# Mutating a nanobody against the single-stranded DNA-binding protein of Prevotella intermedia

Our target, the Prevotella intermedia single-stranded DNA-binding protein: MLNAEIIGNLGCDAETRVNNGEKFYTFRVASSYKYVNKKTGEIVTETTWVSIVSRFLSEGILQYLKKGTKVFIRGRLEVKPYYGKDGKEHIGVNITANEVELCGGKSEDQNTETTESTNTNNNKIEDSDEPF

Our starting nanobody, numbered sequentially like the target: EVQLVESGGGLVQPGGSLRLSCAASGFTFGPLAMAWFRQAPGKEREFVAESKSGGGTKYGASVVGRFTMSRDDSKNTVYLQMNSLRAEDTAVYYCAASRFIPEDGGYYYWGQGTLVTVSS

A model of the two together, with the target as the first chain:
């Protein structure tokens, strides 16, 4: 068993697909790690794009899976090479998710930005969700 | 298990034609795109043609106007009709398939390849 946990932001709105009468949901998540270069003082950001498939999402989560939304993903990890049209080999990082959670204890007090402003990942919730 | 099996390669003279086939099986979710790539000895893989779900087709610059990609959904088979073949078309031709996720644009599944040799 090979599992992974990530926190990151959607690169585009999640898509719903149907195959043989079964729904599944697909999206890509940018997961970033920041550190300070001790010699220069510069902030360095390293970003990994991860492709997500999920078979089960509640409507309460799905409606918020828009570009920029910050999410927690846990599931089965698969790392596989692929070739792009550039003829070059790339590394694909894929998770078949069994958990998808919106990051942030956003109040539901009557703001209209739930979908269009991507406030699901609002700037005050980076506290206790760190896996390491 | 996903399998892609190419056939139809062989020896042909310059100016000749060949039709390659690729039979696909084992997909739980159908691929977004099917493609043909080729690789000559000592070279990187080269994109040849792509057929996307929904009907879009693209060709590499070196083959546009000479090669035609098509699909038979009833047989889960894609074809590459290669016309006006040249010596530089000599390569192992690979059938490839994407995953069902559209954003990475990558080809994860590959056949074993079929050799096309164009020589006078």
């Amino acid at each position: 068993m090979l599992n992974a946990e990530i926190i990151g932001n959607l690169g585009c709105d999640a898509e719903t697909r149907v195959n043989n009468g079964e729904k599944f949901y697909t999206f890509r998540v940018a997961s970033s790690y920041k550190y300070v270069n001790k010699k220069t003082g510069e902030i360095v950001t390293e970003t990994t794009w991860v492709s997500i498939v999920s078979r089960f999402l509640s409507e309460g989560i799905l409606q918020y899976l828009k570009k920029g939304t910050k999410v927690f993903i846990r599931g089965r990890l698969e790392v596989k090479p692929y070739y792009g049209k550039d003829g070059k080999e790339h590394i694909g990082v894929n998770i078949t998710a069994n958990e998808v959670e919106l990051c942030g204890g956003k109040s539901e007090d009557q703001n209209t930005e739930t979908t269009e402003s991507t406030n699901t990942n609002n700037n005050k919730i980076e506290d206790s969700d760190e896996p390491f | 298990e996903v399998q892609l099996v190419e056939s139809g390669g062989g020896l042909v003279q310059p100016g000749g034609s060949l039709r390659l086939s690729c039979a696909a099986s084992g997909f739980t979710f159908g691929p977004l795109a099917m493609a043909w790539f080729r690789q000559a000895p000592g070279k990187e893989r080269e994109f040849v043609a792509e057929s996307k779900s929904g009907g879009g087709t693209k060709y590499g610059a070196s083959v546009v106007g000479r090669f035609t990609m098509s699909r038979d959904d009833s047989k889960n088979t894609v074809y590459l009709q290669m016309n006006s073949l040249r010596a530089e078309d000599t390569a192992v031709y690979y059938c490839a398939a994407s995953r069902f996720i559209p954003e990475d644009g990558g080809y994860y599944y590959w056949g074993q390849g079929t050799l096309v040799t164009v020589s006078s």

Every structure and binding effect we discuss comes from computation, not from experiment.

## Leu32 to Val, Tyr107 to Arg, Tyr108 to Trp

We begin with the starting nanobody as the parent. Its Leu32, in CDR1, grazes the target's Arg17. In CDR3, Tyr107 makes a backbone-to-backbone hydrogen bond with the target's Tyr83, and Tyr108 rests against the target's Lys80, Pro81, Tyr82 and Gly92.

Predicted binding is sharply reduced, and we keep the parent. The candidate finds no reliable placement. Tryptophan may be too bulky for the site of Tyr108, but any of these mutations could be responsible.

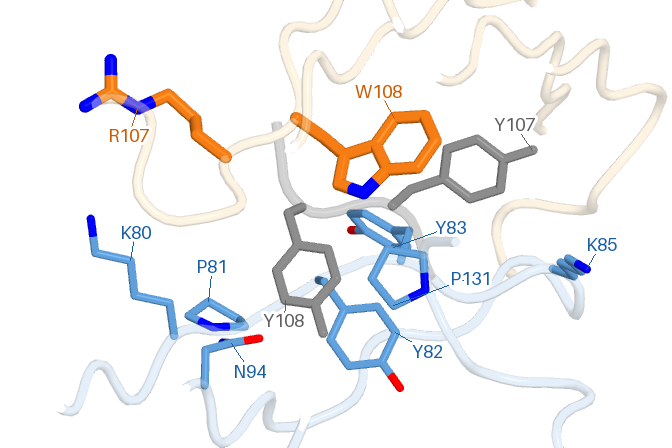
Tyr108 to Trp and Tyr107 to Arg near the target's Lys80 to Tyr83, with old side chains gray, new ones orange and target residues blue. Each close-up shows one of several predicted models, with close polar atoms joined by dashes; the discussion ignores those that don't recur across predictions.

## Phe29 to Asn, Lys58 to Asn

Phe29, in CDR1, lies against the target's Asn19 and Phe24. Lys58, in CDR2, sits close to another positive charge, the target's Lys85.

The modelled interaction gets stronger, making this our new parent. The nanobody shifts: Asn29 still touches Phe24 and hydrogen-bonds to Asn19 through its backbone, while Asn58 has no lasting contact. Relief of charge repulsion plausibly helps, though we cannot separate the mutations.

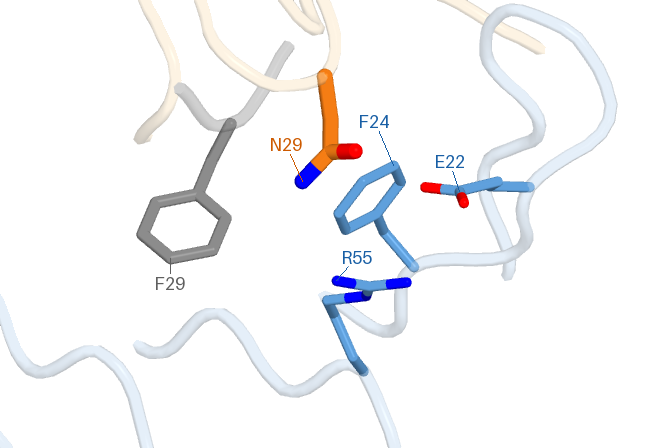
Phe29 to Asn by the target's Glu22, Phe24 and Arg55, with the old binder laid onto the new pose.

## Leu32 to Val, Ser53 to Ile

Leu32 now contacts the target's Phe24 and Val53. The binder's Ser53, in CDR2, hydrogen-bonds through its backbone to the target's Arg17, and also bonds to the backbone of the target's Val18.

Here predicted binding is reduced, so the parent stays. Val32 touches Arg17 and Phe24; Ile53 keeps the Arg17 bond and meets the target's Asn19, but loses the Val18 bond. Both new residues are beta-branched and might fit awkwardly, but the contacts alone do not explain the decline.

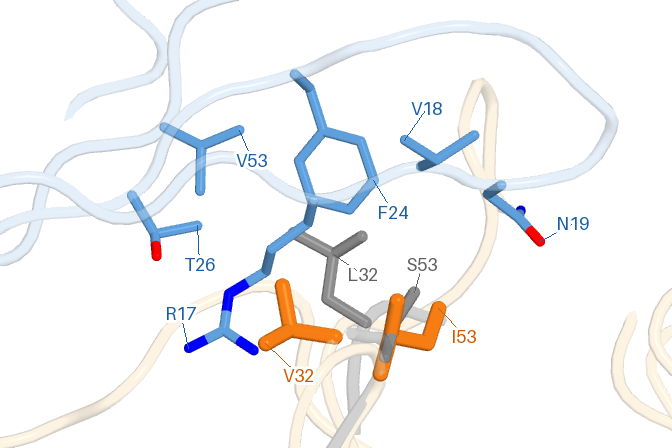
Leu32 to Val and Ser53 to Ile beside the target's Arg17, Val18, Asn19 and Phe24.

## Gly106 to Val, Tyr107 to Leu

Back in CDR3, Gly106 brushes the target's Tyr82, Tyr83 and Gly84, next to the backbone bond from Tyr107 to Tyr83.

The modelled interaction gets much weaker, and no convincing pose emerges. We drop both mutations. Leucine could make the same backbone bond in principle, so perhaps the loop needs glycine's flexibility or tyrosine's ring to line it up.

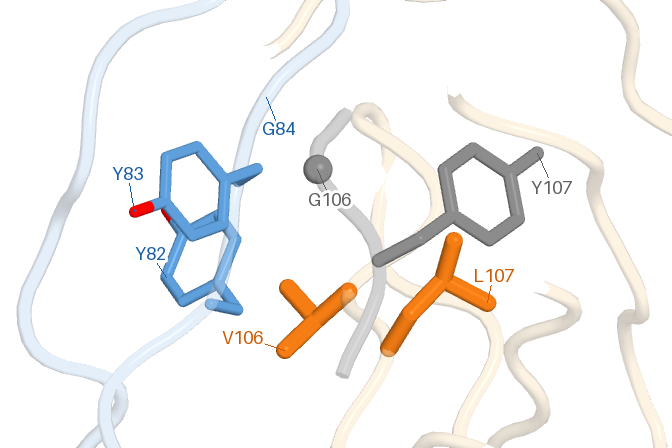
Gly106 to Val and Tyr107 to Leu alongside the target's Tyr82, Tyr83 and Gly84.

## Lys52 to Tyr, Ser53 to Leu, Glu103 to Tyr

In CDR2, Lys52 only skims the target's Arg17, and Ser53 bonds to the target's Arg17 and Val18. In CDR3, Glu103 forms a salt bridge with the target's Arg28.

Predicted binding is improved, and all three mutations go forward. Leu53 keeps the backbone bond and settles against the target's Asn19 and Phe24. Tyr103 gives up the salt bridge to lie on the target's Trp49, while Tyr52 hardly reaches the target's Lys85. Covering aromatic surface may be worth more here than the lost polar contacts.

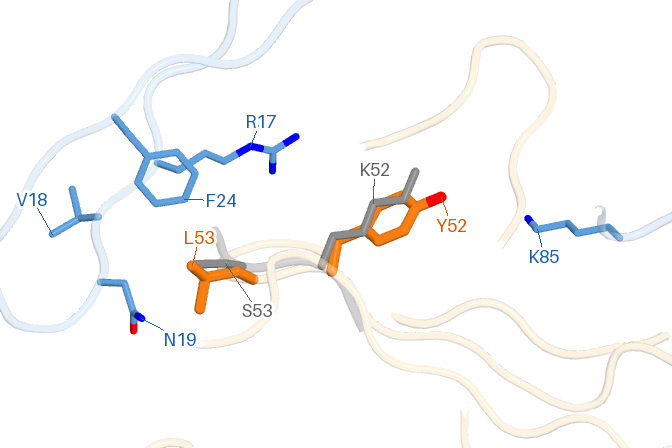
Ser53 to Leu and Lys52 to Tyr, with the target's Arg17, Asn19, Phe24 and Lys85.

## Leu32 to Pro, Asp104 to Gly

In this parent, Leu32 leans on the target's Arg17, and Asp104, in CDR3, hydrogen-bonds to the target's Tyr82.

This pair strengthens the modelled interaction and becomes the parent. Pro32 fits against the target's Arg17, Phe24 and Thr26. Gly104 loses the Tyr82 bond, but the binder's Ile101 gains a backbone bond to the target's Arg28. Proline may steady CDR1, and glycine may let CDR3 settle closer.

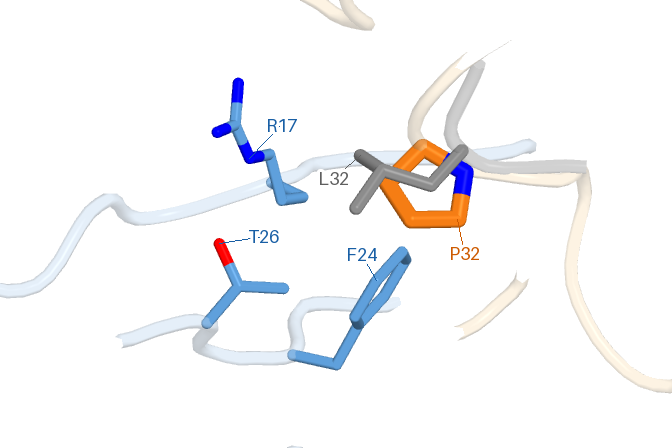
Leu32 to Pro beside the target's Arg17, Phe24 and Thr26.

## Phe100 to Trp, Tyr103 to Phe

Phe100, in CDR3, nestles among the target's Ser51, Ile52, Val53, Asn94 and Ile95. Tyr103 lies on the target's Trp49.

Predicted binding is essentially unchanged, so we stay with the parent. Trp100 trades Ile52 and Ile95 for the target's Glu78 and Lys80, and Phe103 touches both Trp49 and the target's Arg28. Both sites appear to accept another aromatic ring, unless opposing effects cancel.

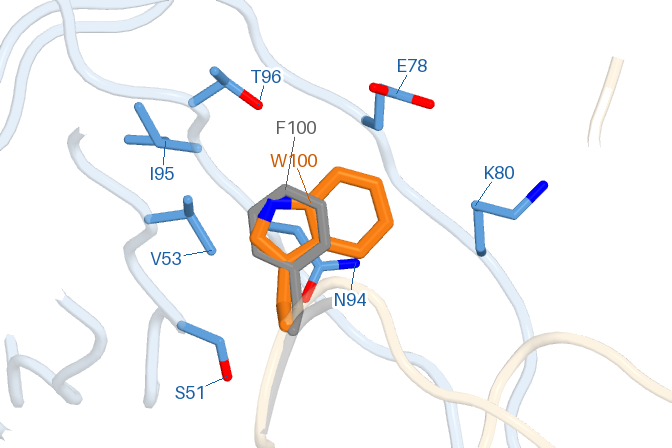
Phe100 to Trp among the target's Ser51, Val53, Glu78, Lys80 and Asn94.

## Leu53 to Glu, Tyr109 to Ser

Leu53 covers the target's Phe24 and bonds through its backbone to the target's Arg17. Tyr109, in CDR3, hydrogen-bonds to the target's Lys80.

We see a large drop in predicted binding, and the parent stands. With no dependable pose, we can only infer why: a carboxylate may suit Phe24 poorly despite the nearby arginine, and serine is probably too short to reach Lys80.

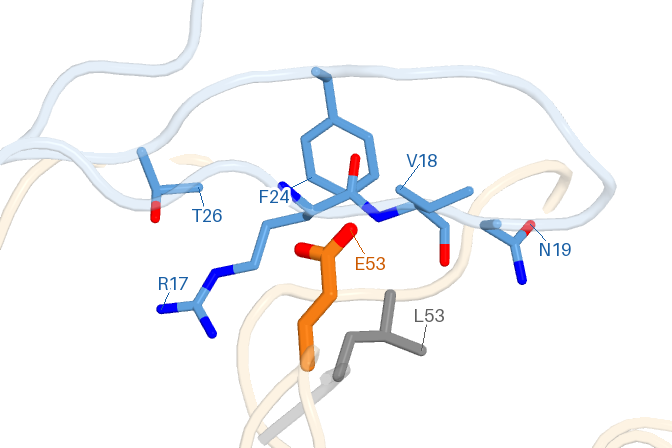
Leu53 to Glu near the target's Arg17 and Phe24, with the candidate laid onto the parent's pose.

## Ile101 to Gly, Tyr107 to Gly

Ile101 presses on the target's Thr26 and makes backbone bonds to the target's Arg28 and Ser51. Tyr107 pairs with the backbone of the target's Tyr83.

The modelled interaction becomes far weaker, without a credible placement, and neither mutation is kept. Glycine retains the atoms for backbone bonds, but removing these side chains probably costs packing and leaves CDR3 too floppy.

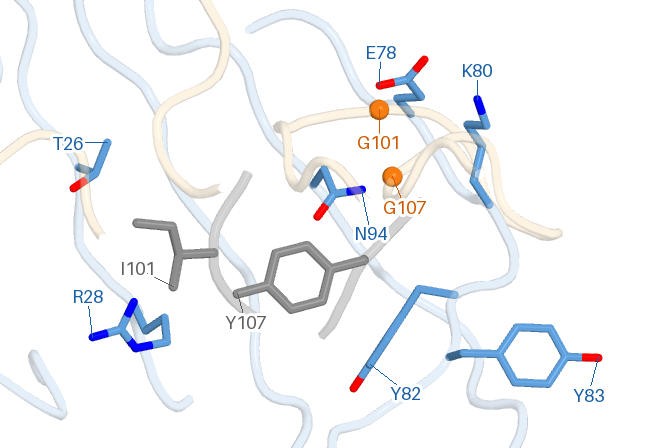
Ile101 to Gly and Tyr107 to Gly near the target's Thr26, Arg28 and Tyr83, with the candidate laid onto the parent's pose.

## Gly30 to Ser, Gly105 to Arg

Gly30, in CDR1, makes a backbone bond to the target's Asn19. Gly105, in CDR3, lightly touches the target's Tyr82, Gly84 and Lys85.

Predicted binding is greatly reduced; the parent remains. The nanobody moves, Ser30 has no stable contact, and the binder's Pro32 leaves its patch. Arg105 forms a salt bridge with the target's Glu130 but sits by the target's like-charged Arg28. The new bridge apparently cannot repay the disruption.

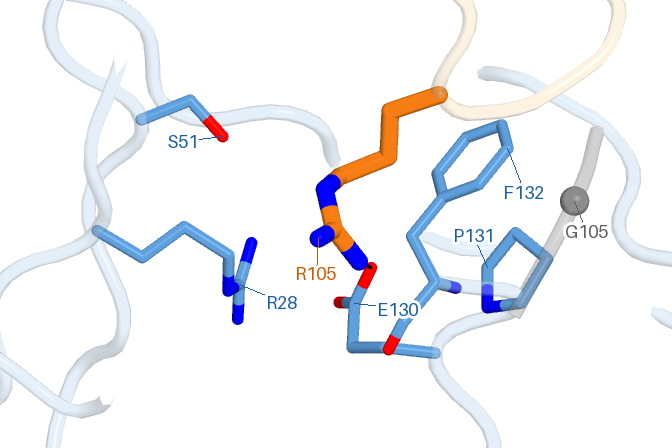
Gly105 to Arg near the target's Arg28 and Glu130, with the old binder laid onto the new pose.

## Asn29 to Phe, Pro32 to Leu, Tyr103 to Glu

These mutations restore starting residues. Asn29 currently bonds to the target's Glu22 and touches its Phe24. Pro32 contacts the target's Arg17, Phe24 and Thr26, and Tyr103 its Trp49.

The modelled interaction gets weaker, and we discard the candidate. Phe29 spreads over the target's Phe24, Val53 and Arg55, but Leu32 keeps only Arg17. Glu103 regains its salt bridge with the target's Arg28, while the binder's Ile101 loses its bond there. Again, the bridge seems insufficient compensation.

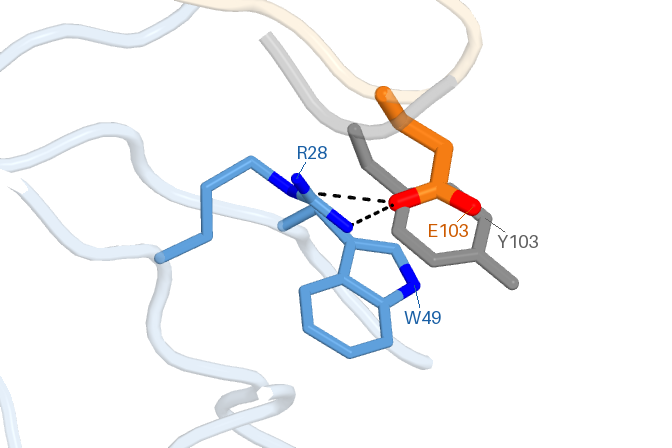
Tyr103 to Glu beside the target's Arg28 and Trp49.

## Thr28 to Glu, Tyr108 to Lys

Thr28, in CDR1, makes glancing contact with the target's Arg55. Tyr108 lies against the target's Lys80, Pro81, Tyr82 and Gly92, and hydrogen-bonds to its Asn94.

Predicted binding falls steeply, so the parent is retained. No trustworthy pose appears. Lysine would replace a well-packed ring with a positive charge near Lys80, a likely problem, although Glu28 may contribute.

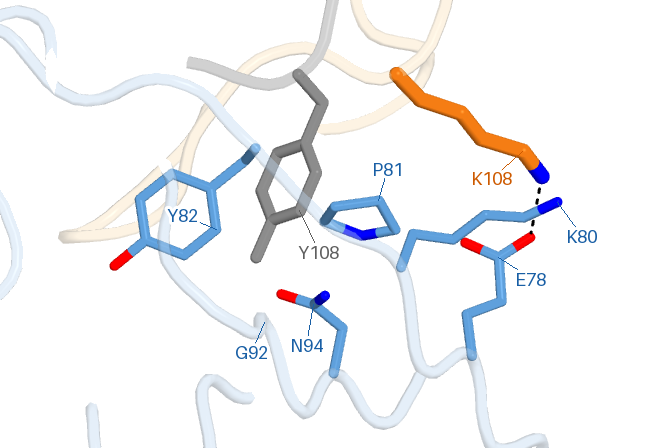
Tyr108 to Lys among the target's Lys80, Pro81, Tyr82, Gly92 and Asn94.

## Pro32 to Leu, Tyr109 to Ala

Pro32 sits on the target's Arg17, Phe24 and Thr26, while Tyr109 bonds to the target's Lys80.

The result is a weaker modelled interaction, and we keep the parent. Leu32 touches the same residues as proline, but Ala109 loses contact with the target. The cost could be the missing hydrogen bond, proline's rigidity, or both.

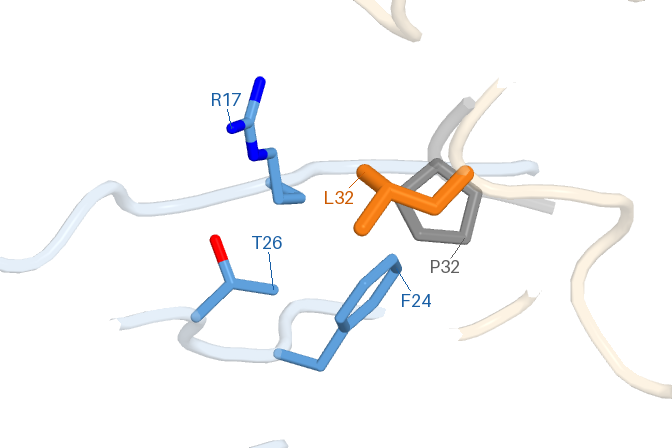
Pro32 to Leu against the target's Arg17, Phe24 and Thr26.

## Gly30 to Ala, Phe100 to Leu, Tyr109 to Arg

Gly30 bonds to the target's Asn19, Phe100 occupies the target surface around Val53 and Ile95, and Tyr109 bonds to the target's Lys80.

Predicted binding is much reduced, with no reliable pose, and nothing carries forward. Each mutation is suspect: alanine restricts the backbone, leucine covers less surface than phenylalanine, and arginine could repel Lys80.

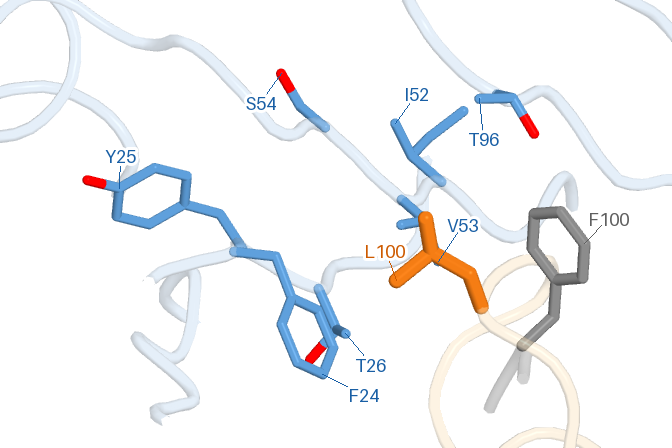
Phe100 to Leu near the target's Thr26, Ile52 and Val53, with the candidate laid onto the parent's pose.

## Phe100 to Met, Tyr103 to Gln

We return to Phe100, beside the target's Val53 and Ile95, and Tyr103, on the target's Trp49.

This time the modelled interaction gets far weaker and yields no convincing placement. The parent holds. Since aromatic replacements at these same positions are tolerated, at least one site probably needs a flat ring.

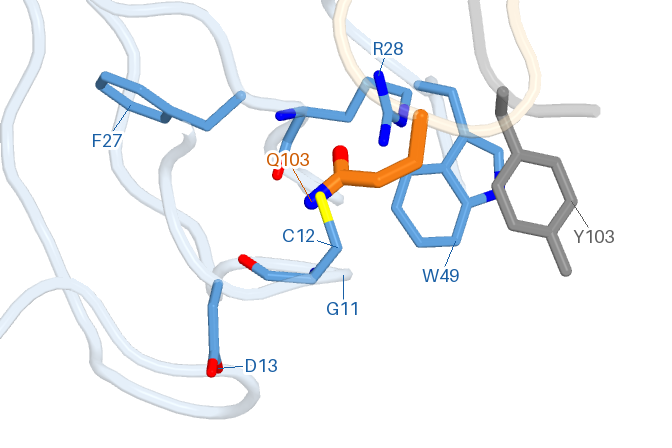
Tyr103 to Gln near the target's Arg28 and Trp49, with the candidate laid onto the parent's pose.

## Ile101 to Tyr, Gly105 to Arg

Ile101 touches the target's Thr26 and bonds to its Arg28 and Ser51. Gly105 just reaches the target's Tyr82, Gly84 and Lys85.

Predicted binding is heavily reduced, and we set the candidate aside. The pose shifts, putting Tyr101 on the target's Ser51, Val53, Asn94 and Ile95, where the binder's Phe100 sat, with hydrogen bonds to the target's Thr96. Arg105 again approaches Arg28, and the binder's Pro32 again loses its patch. That recurrence implicates the arginine without isolating it.

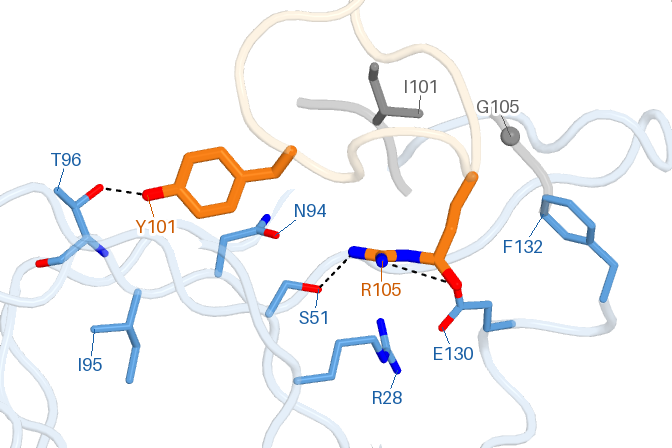
Ile101 to Tyr and Gly105 to Arg near the target's Arg28, Asn94 and Thr96, with the old binder laid onto the new pose.

## What this target wants from a binder

The best design carries Phe29 to Asn, Leu32 to Pro, Lys52 to Tyr, Ser53 to Leu, Lys58 to Asn, Glu103 to Tyr and Asp104 to Gly. Its predicted binding is much improved over the start, with moderate confidence in the interface.

Its sequence: EVQLVESGGGLVQPGGSLRLSCAASGFTNGPPAMAWFRQAPGKEREFVAESYLGGGTNYGASVVGRFTMSRDDSKNTVYLQMNSLRAEDTAVYYCAASRFIPYGGGYYYWGQGTLVTVSS

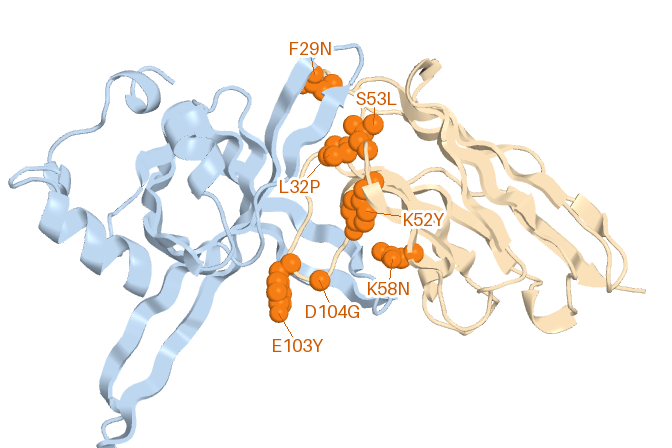
The final complex, with the target pale blue, the binder pale orange and side chains that differ from the start as orange spheres.

Our mutations always come in groups, so lessons about single positions remain inferences. In CDR3, the predictions favor aromatic rings at 100, by the target's Val53 and Ile95, and at 103, on its Trp49. They favor keeping Ile101 on the target's Thr26, and tyrosines at 107 to 109 along its Lys80 to Tyr83 strand.

Around the target's Arg17 and Phe24, they favor the binder's nonpolar Pro32 and Leu53, with polar Asn29 reaching the target's Glu22. Near the target's Lys85, the binder's Glu50 supplies a salt bridge, and a neutral residue at 58 seems preferable to lysine.

They disfavor adding positive charge near the target's Arg28 or Lys80, enlarging the binder's glycines at 30, 105 and 106, and trading well-packed rings for flexible side chains.